# Reshaping a nanobody paratope on a helical DUF2695 domain

## The surface the binder covers

The surface at issue is mostly helical: a greasy stripe of leucines runs along one side, an acidic and aromatic patch lies beside it, and several arginines sit around the edge. It belongs to a DUF2695 domain-containing protein from Georgenia, and the sequence used may be only one domain of it. The binder is a nanobody. The structures are predicted, and the binding outcomes are judged from those predicted interfaces, so nothing here is measured.

Target sequence: MSVDDGVQVLEDELAGLAELLTAPRRGECLMCFTNRMLVEFGCDRTLRWARRYAQLRSPHAYALRRRLARHGAFCDCEIFANGWDVTVPTVRDPEHGAECWPSEVTGCRGVRTGSTQPCSLWALRRRETPLR

Starting nanobody sequence: QVQLQESGGGLVQAGGSLRLSCAASGQTSSLRIFGWFRQAPGKEREFVALITRYRGDPYYADSVQGRFTISRDNAETTVYLQMNSLKPEDTAVYYCAAQKGPIKNGRLGFDYWGQGTQVTVSS

The two are predicted to dock like this:
């Protein structure tokens, strides 16, 4: 029973660290959180980071998936490819092979508790509507 | 194939400071998280600090928060641990560790470990 108590303690600690690494910061908006997760840990072609944000910070955001889909986002990376732009230049990271959001953008501007709205660093991308 | 080499350990009096270094070599471009762990004689290995590769976000164990600072060199894959206000209970072998690839299934699993460096804090 008490054998391997030390192994269990470390495993519990590592699980706790994974939770901390993947949690929104205080006041952090959905877009800043999701971008931060994409830069470090990547997209798995689902809305895993957006869902995790809602689970942890916005339990009443019942229409979030539908709202993201309305703006062309069916996975976390599409939030930024199709839906929202940051108002400052991105930087290219050769290791990712893609553009990354610079951390020096001064961080998240904050949102109220329970909100899934972007903070003021993000603007909804203007969409061109096909004629005819 | 990643190799991690710690340096900077030694003997220091309580209240003193030490700076540990961890140099990574080999296929380091895949590394995403760097960490420091320690193991005192007769005790299990414990987490000390970690830092993420791209944003440089640091995280610390409660026992070292405010006293230790983890950092990295942007140009090299070298990670540092600045240890201030050292206490006798900080005496341990300190290990550098690194994890490649994205976090899978919400778990950390450090793939690479150094051989360790001894830190001894005398009263």
């Amino acid at each position: 029973m008490s054998v391997d108590d030390g192994v269990q303690v470390l495993e519990d600690e590592l699980a706790g660290l994974a939770e901390l690494l993947t949690a929104p910061r205080r006041g952090e908006c959905l877009m800043c959180f999701t971008n931060r997760m994409l830069v470090e840990f990547g997209c798995d072609r689902t809305l895993r980071w957006a869902r995790r944000y809602a689970q942890l910070r916005s339990p009443h955001a019942y229409a979030l998936r539908r709202r993201l889909a309305r703006h062309g986002a069916f996975c976390d990376c599409e939030i930024f490819a199709n839906g929202w732009d940051v108002t400052v230049p991105t930087v290219r990271d050769p290791e990712h092979g893609a553009e990354c959001w610079p951390s020096e953008v001064t961080g998240c501007r904050g949102v109220r508790t329970g909100s899934t709205q972007p903070c003021s660093l993000w603007a909804l991308r203007r969409r061109e509507t096909p004629l005819r | 194939q990643v190799q991690l080499q710690e340096s900077g350990g030694g003997l220091v009096q309580a209240g003193g400071s030490l700076r540990l270094s961890c140099a990574a070599s080999g296929q380091t471009s895949s590394l995403r998280i760097f960490g420091w762990f320690r193991q005192a004689p007769g005790k299990e290995r414990e987490f000390v600090a970690l830092i993420t590769r791209y944003r440089g976000d640091p995280y610390y164990a409660d026992s070292v928060q405010g006293r230790f600072t983890i950092s990295r060199d942007n140009a090299e894959t070298t990670v540092y641990l600045q240890m201030n206000s050292l206490k006798p209970e900080d005496t341990a072998v300190y290990y550098c560790a690194a994890q490649k690839g994205p976090i899978k299934n919400g778990r950390l699993g450090f793939d690479y470990w150094g051989q360790g460096t001894q830190v001894t804090v005398s009263s």

Numbering is sequential along each chain, not an antibody scheme. In the starting model, the binder's Leu50, Tyr59 and Leu108 lie on the target's leucine stripe (Leu17, Leu20, Leu21), with framework Phe37 and Phe47 further along it. The binder's CDR2 residues Thr52, Tyr54 and Arg55 gather around the target's Glu40, while Asp57 forms a salt bridge with the target's Arg25. Ile33, Pro102 and Ile103 of the binder meet the target's Phe41. This starting nanobody is the first baseline.

## CDR2 and CDR3 against the helices

Relative to the baseline, Y54E/R55S/L108A makes the nanobody a poorer predicted binder of the target. In the baseline, Tyr54 packs against the target's Val39, Glu40 and His96, Arg55 lies on Arg36, and Leu108 fills in over Leu17, Ala18 and Leu21. The variant's model is too uncertain to show what replaces these contacts. One likely problem is Glu54, which brings a negative charge towards the target's Glu40. The baseline is kept.

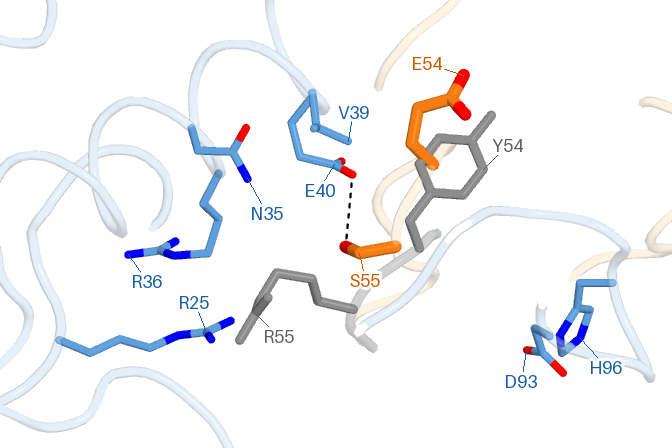
Close-up of Y54E and R55S, with the old side chains gray, the new ones orange and the target's residues, including Arg36, Val39 and Glu40, blue. Dashes in these pictures mark polar contacts in a single prediction; the text follows the consensus of the predictions, so the two can differ.

A change is made to the baseline: L50E/P102F/I103E. The predicted outcome for binding is a large decline. Leu50 sits in CDR2 against the target's Leu17 and Leu21, while Pro102 and Ile103 in CDR3 rest on Phe41. No reliable new contacts can be read for the variant. Glu50 probably suits its place badly, since a charged side chain gains little from leucine neighbours. The three mutations remain unseparated, and the baseline stands.

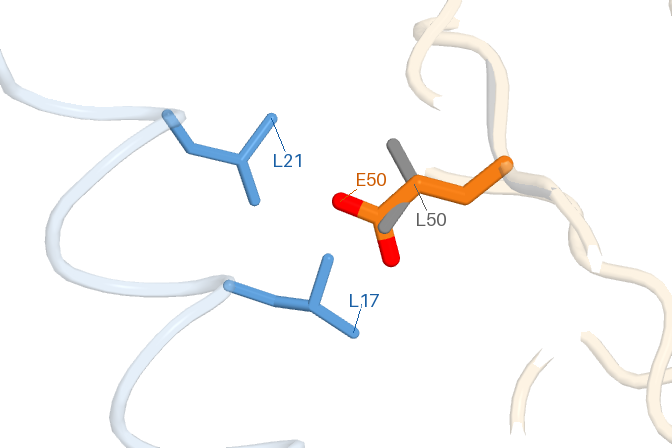
Close-up of L50E, laid onto the earlier design's pose, with the target's Leu17 and Leu21.

The Y54T/Y59L/G106A change hurts predicted binding badly. Before it, Tyr54 covers Val39, Glu40 and His96 of the target, Tyr59 lies on Leu20 and Leu21, and Gly106 only grazes Ala18. The new arrangement is not modelled with confidence. Thr54 is smaller than tyrosine and has no ring, so it may cover less of the target here, but the set does not show which mutation matters. The baseline does not change.

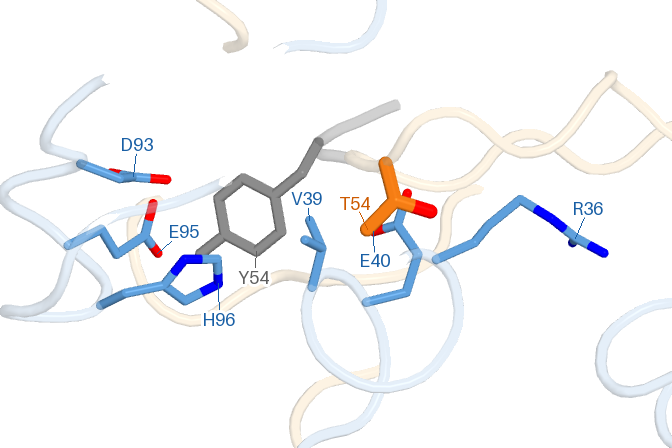
Close-up of Y54T, laid onto the earlier design's pose, with the target's Val39, Glu40 and His96.

Now, when it comes to Y54T/R55W/L108W, predicted binding to the target gets worse. Tyr54 and Arg55 both start with backbone hydrogen bonds to the target's Glu40, and Leu108 packs among Leu17, Ala18 and Leu21. Where the new side chains settle is unclear. Trp108 may simply be too bulky for a place that leucine fills, though the other two mutations could contribute. The design is set aside.

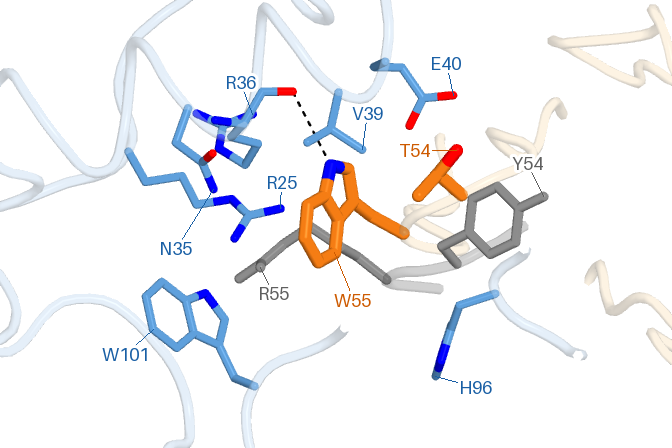
Close-up of R55W and Y54T, with the target's Arg36, Val39 and Glu40.

L50I/T52N/Y54N leaves the predicted hold of the binder on the target, versus the baseline, far looser. All three positions are in CDR2: Leu50 on Leu17 and Leu21, Thr52 hydrogen-bonded to Glu40, and Tyr54 beside Val39 and His96. Isoleucine is still greasy and asparagine can still hydrogen-bond, so the size of the loss is not obvious from chemistry alone. Without a dependable model of the variant, the contacts do not settle it. The baseline carries on.

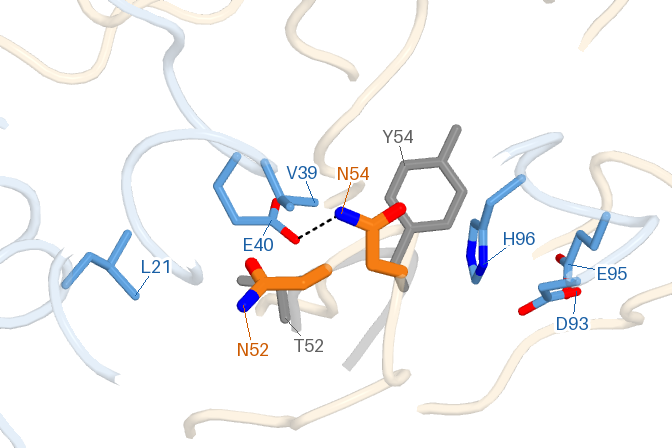
Close-up of Y54N and T52N, with the target's Leu21, Val39, Glu40 and His96.

## Thr52, Asp57 and the tip of CDR3

Relative to the baseline, T52K makes the nanobody a far poorer predicted binder of the target. This mutation stands alone, so the loss belongs to it. Thr52 packs on the target's Glu40 and hydrogen-bonds to it. Lysine carries the opposite charge to glutamate, which might be expected to help; its greater length is the likelier fault, in a place where a short side chain fits. The variant's own contacts are not resolved, and Thr52 stays.

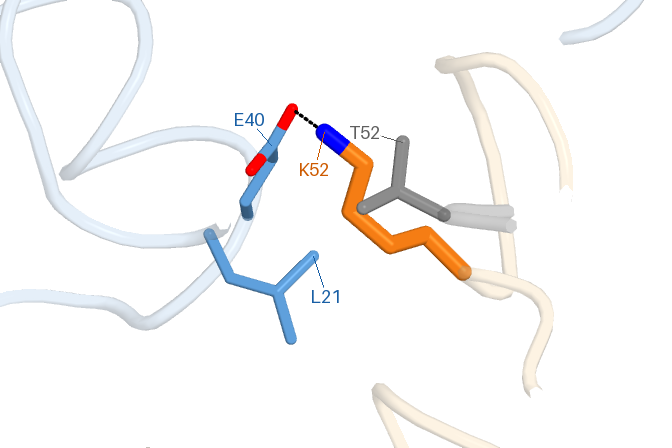
Close-up of T52K, with the target's Leu21 and Glu40.

A change is made to the baseline: R55D/D57P/I103F. The predicted outcome for binding is a decline. In the baseline, Asp57 forms a salt bridge with the target's Arg25, Arg55 sits uncomfortably near that same arginine, and Ile103 packs on Phe41. The variant cannot be placed with confidence. Proline has no charge, so losing the salt bridge is a plausible cost, although three mutations came together. None is retained.

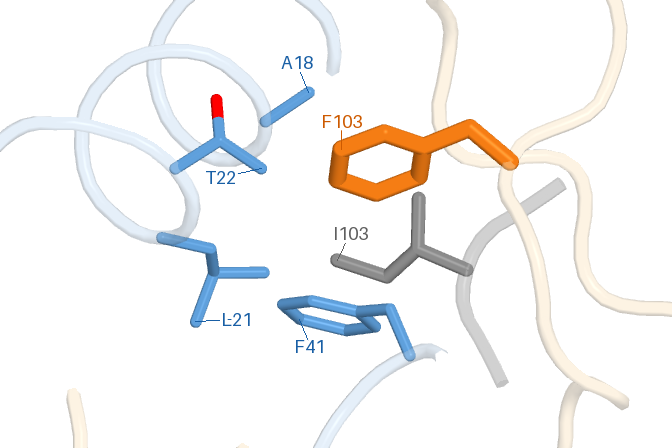
Close-up of I103F, with the target's Ala18, Leu21, Thr22 and Phe41.

The R32P/I103L/L108R change strongly hurts predicted binding. The side chain of Arg32, in CDR1, starts with a hydrogen bond to the backbone of the target's Glu40; Ile103 lies on Phe41 and Leu108 on Leu17, Ala18 and Leu21. The model gives no trustworthy view of what follows. Arg108 probably fares poorly because it sets a charge against greasy side chains. The baseline is unchanged.

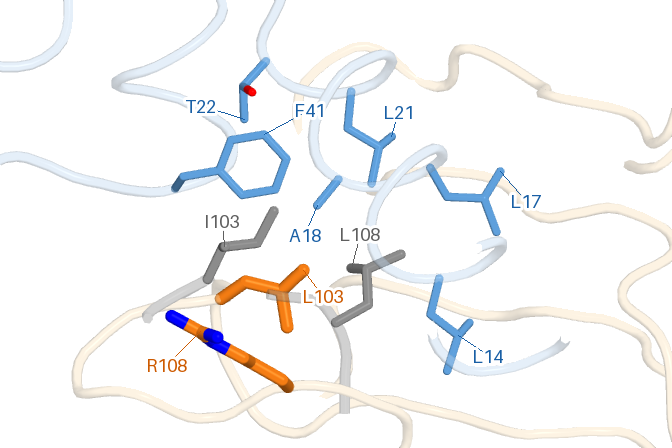
Close-up of I103L and L108R, laid onto the earlier design's pose, with the target's Leu17, Ala18, Leu21 and Phe41.

Now, when it comes to T52N/R55N/G56R, predicted binding to the target gets much worse. Thr52 and Arg55 both engage Glu40 in the baseline, while Gly56 has no lasting contact with the target. The variant's contacts stay unresolved. Asn52 is larger than threonine, and, as with lysine there, size may be part of the trouble; the set cannot prove it. The baseline remains in place.

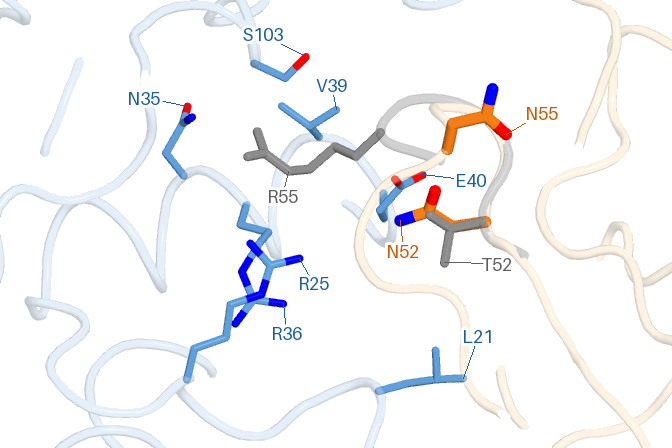
Close-up of R55N and T52N, laid onto the earlier design's pose, with the target's Arg25, Asn35, Arg36 and Glu40.

## From position 55 to Phe110

R55Y leaves the predicted hold of the binder on the target, versus the baseline, far tighter. Arg55 packs on the target's Arg36, with its positive charge close to that of Arg25. Tyr55 still packs on Arg36 but also reaches Val39 and Glu40 and gains a hydrogen bond to Asn35, while the backbone hydrogen bond to Glu40 persists. The likely benefit is an uncharged ring in place of a like charge. As a single mutation, it earns the credit, and the design with Tyr55 becomes the baseline.

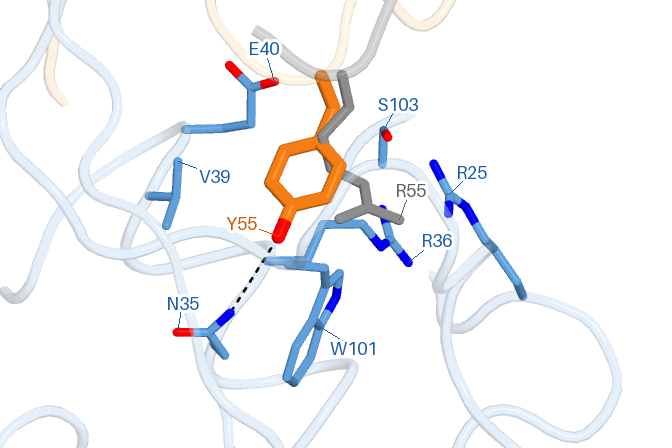
Close-up of R55Y, with the target's Arg25, Asn35, Arg36, Val39 and Glu40.

Relative to the new baseline, I33F/D57S/I103F makes the nanobody a poorer predicted binder of the target. Phe33 still packs on the target's Phe41. Phe103 spreads over Ala18, Thr22 and Phe41, but the backbone hydrogen bond that Ile103 makes to Arg48 is gone. Ser57 keeps only a hydrogen bond to Arg25 where Asp57 has a salt bridge, and Arg32 gains one to the backbone of Val39. Losing the charge pairing at position 57 may weigh most, but this is not isolated. The Tyr55 design stays.

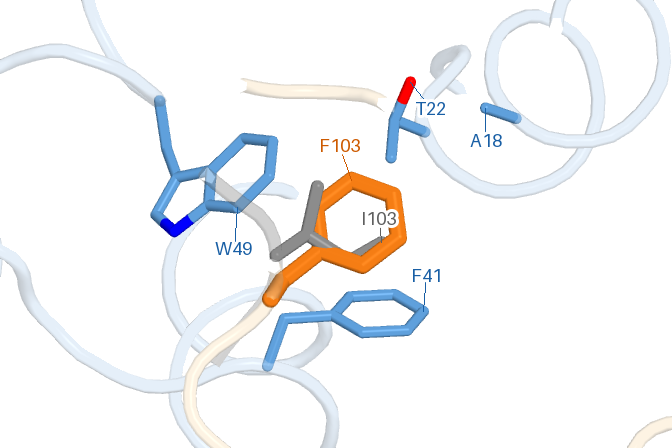
Close-up of I103F, with the target's Ala18, Thr22, Phe41 and Trp49.

A change is made to the baseline: Y54I/P102V/F110H. The predicted outcome for binding is a steep decline. Ile54 retains the packing on Val39 and Glu40 and the backbone hydrogen bond to Glu40, and Val102 grazes Phe41 and Arg48 much as proline does. The visible difference is at the end of CDR3, where Phe110 packs on the target's Leu14 and His110 finds no lasting partner. A more polar ring probably suits a leucine less well, though no single mutation is proven responsible. The baseline holds.

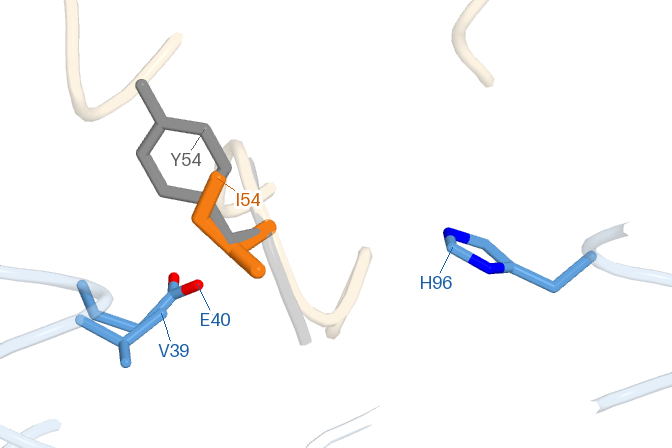
Close-up of Y54I, with the target's Val39, Glu40 and His96.

## The CDR3 loop beside Arg48 and Arg52

The G106L change is neutral for predicted binding. Gly106 barely meets the target's Ala18, whereas Leu106 packs on Thr22 and Arg52, and the binder's Arg53 picks up a hydrogen bond to His96. These extra contacts would suggest a gain, and they do not explain why none is predicted. The baseline keeps Gly106.

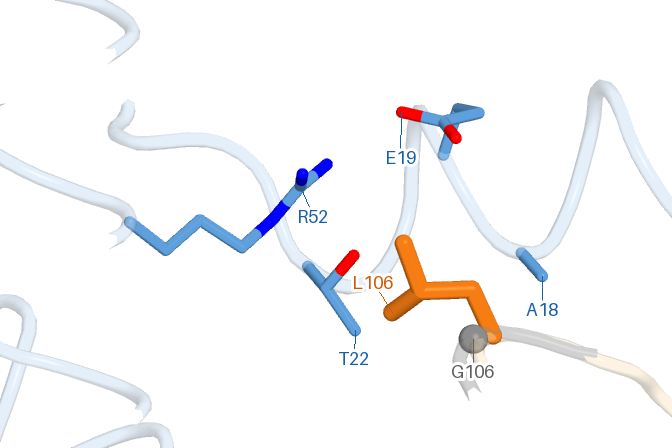
Close-up of G106L, with the target's Ala18, Thr22 and Arg52.

Now, when it comes to P102G/I103L/G106L, predicted binding to the target gets better. Gly102 makes a backbone hydrogen bond to the target's Arg48 where Pro102 has only loose contact. Leu103 preserves both the packing on Phe41 and the backbone hydrogen bond to Arg48, and Leu106 now lies on Trp49 and Arg52. Against this, Asp57 comes close to Glu40, a like charge. Glycine is more flexible than proline, which may help the loop settle, but the gain belongs to the set. All three mutations join Tyr55 in the baseline.

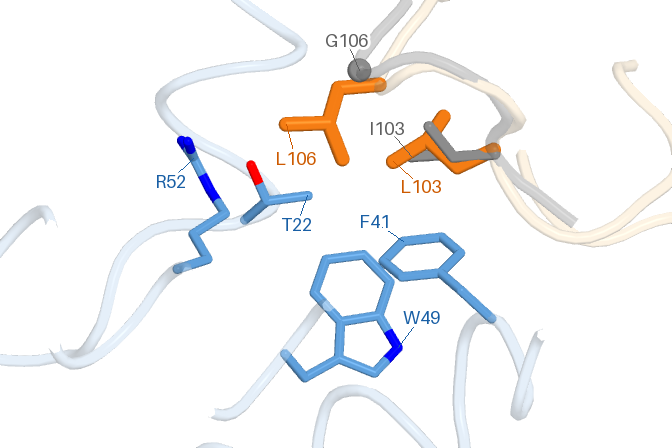
Close-up of I103L and G106L, with the target's Phe41, Trp49 and Arg52.

## From CDR1 to Tyr59

R32I/Y54A/G102A leaves the predicted hold of the binder on the target, versus the baseline, as it was. Ile32 packs on the target's Phe41, where Arg32 only brushes Glu40. Ala54 still touches Val39 and Glu40 and keeps its backbone hydrogen bond to Glu40, and Ala102 keeps the one to Arg48. The preserved backbone contacts may account for the tolerance. The baseline is not replaced.

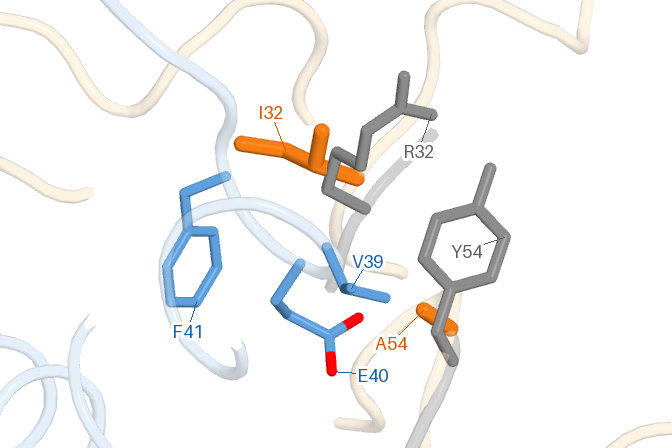
Close-up of Y54A and R32I, with the target's Val39, Glu40 and Phe41.

Relative to the baseline, Y59L makes the nanobody an equivalent predicted binder of the target. Tyr59 and Leu59 both pack on the target's Leu17, Leu20 and Leu21. Against leucines, either side chain probably offers enough greasy surface. The baseline again stands.

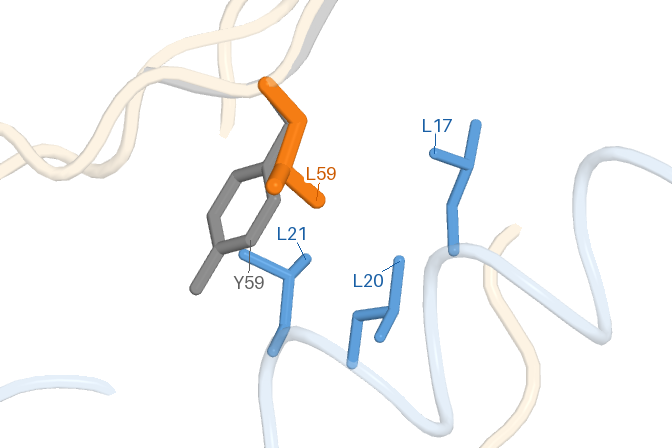
Close-up of Y59L, with the target's Leu17, Leu20 and Leu21.

The best design overall is therefore the one carrying R55Y/P102G/I103L/G106L, predicted to bind far better than the starting nanobody.

Final nanobody sequence: QVQLQESGGGLVQAGGSLRLSCAASGQTSSLRIFGWFRQAPGKEREFVALITRYYGDPYYADSVQGRFTISRDNAETTVYLQMNSLKPEDTAVYYCAAQKGGLKNLRLGFDYWGQGTQVTVSS

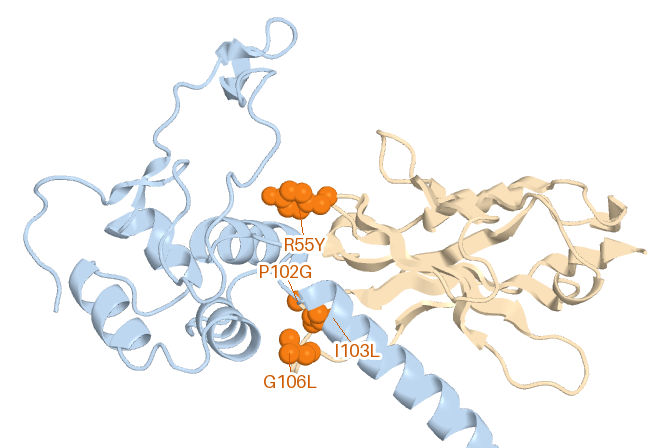
The whole final complex, with the target pale blue, the binder pale orange and the side chains that differ from the start shown as orange spheres.

## What this target wants from a binder

The predictions favor an aromatic, uncharged side chain at binder position 55, over the target's Arg36, Val39 and Glu40. Tyrosine there is the clearest single gain. Beside it, position 52 should stay threonine: lysine alone is predicted to be very costly, and asparagine appears only in failing sets.

Along the target's leucine stripe, the binder needs greasy side chains of suitable size. Leucine is the safe choice at positions 50 and 108, where every replacement falls in a losing set, and phenylalanine at 110 carries the same cautious advice. Position 59 accepts tyrosine or leucine. An acid at 57 is best kept opposite Arg25, since proline and serine both appear in declines, though never alone.

In CDR3, the improved set combines glycine at 102 with leucine at 103 and 106. Leucine at 106 does nothing noticeable by itself, so the combination is what the predictions support. Alanine at 102 also passes in a neutral set. Position 54 depends on context: several replacements accompany losses, yet alanine is tolerated alongside R32I and G102A once Tyr55 is present.

What to avoid is charge against the leucines, bulk beside Glu40 at position 52, and positive charge near Arg25. More contacts alone do not guarantee a better predicted binder.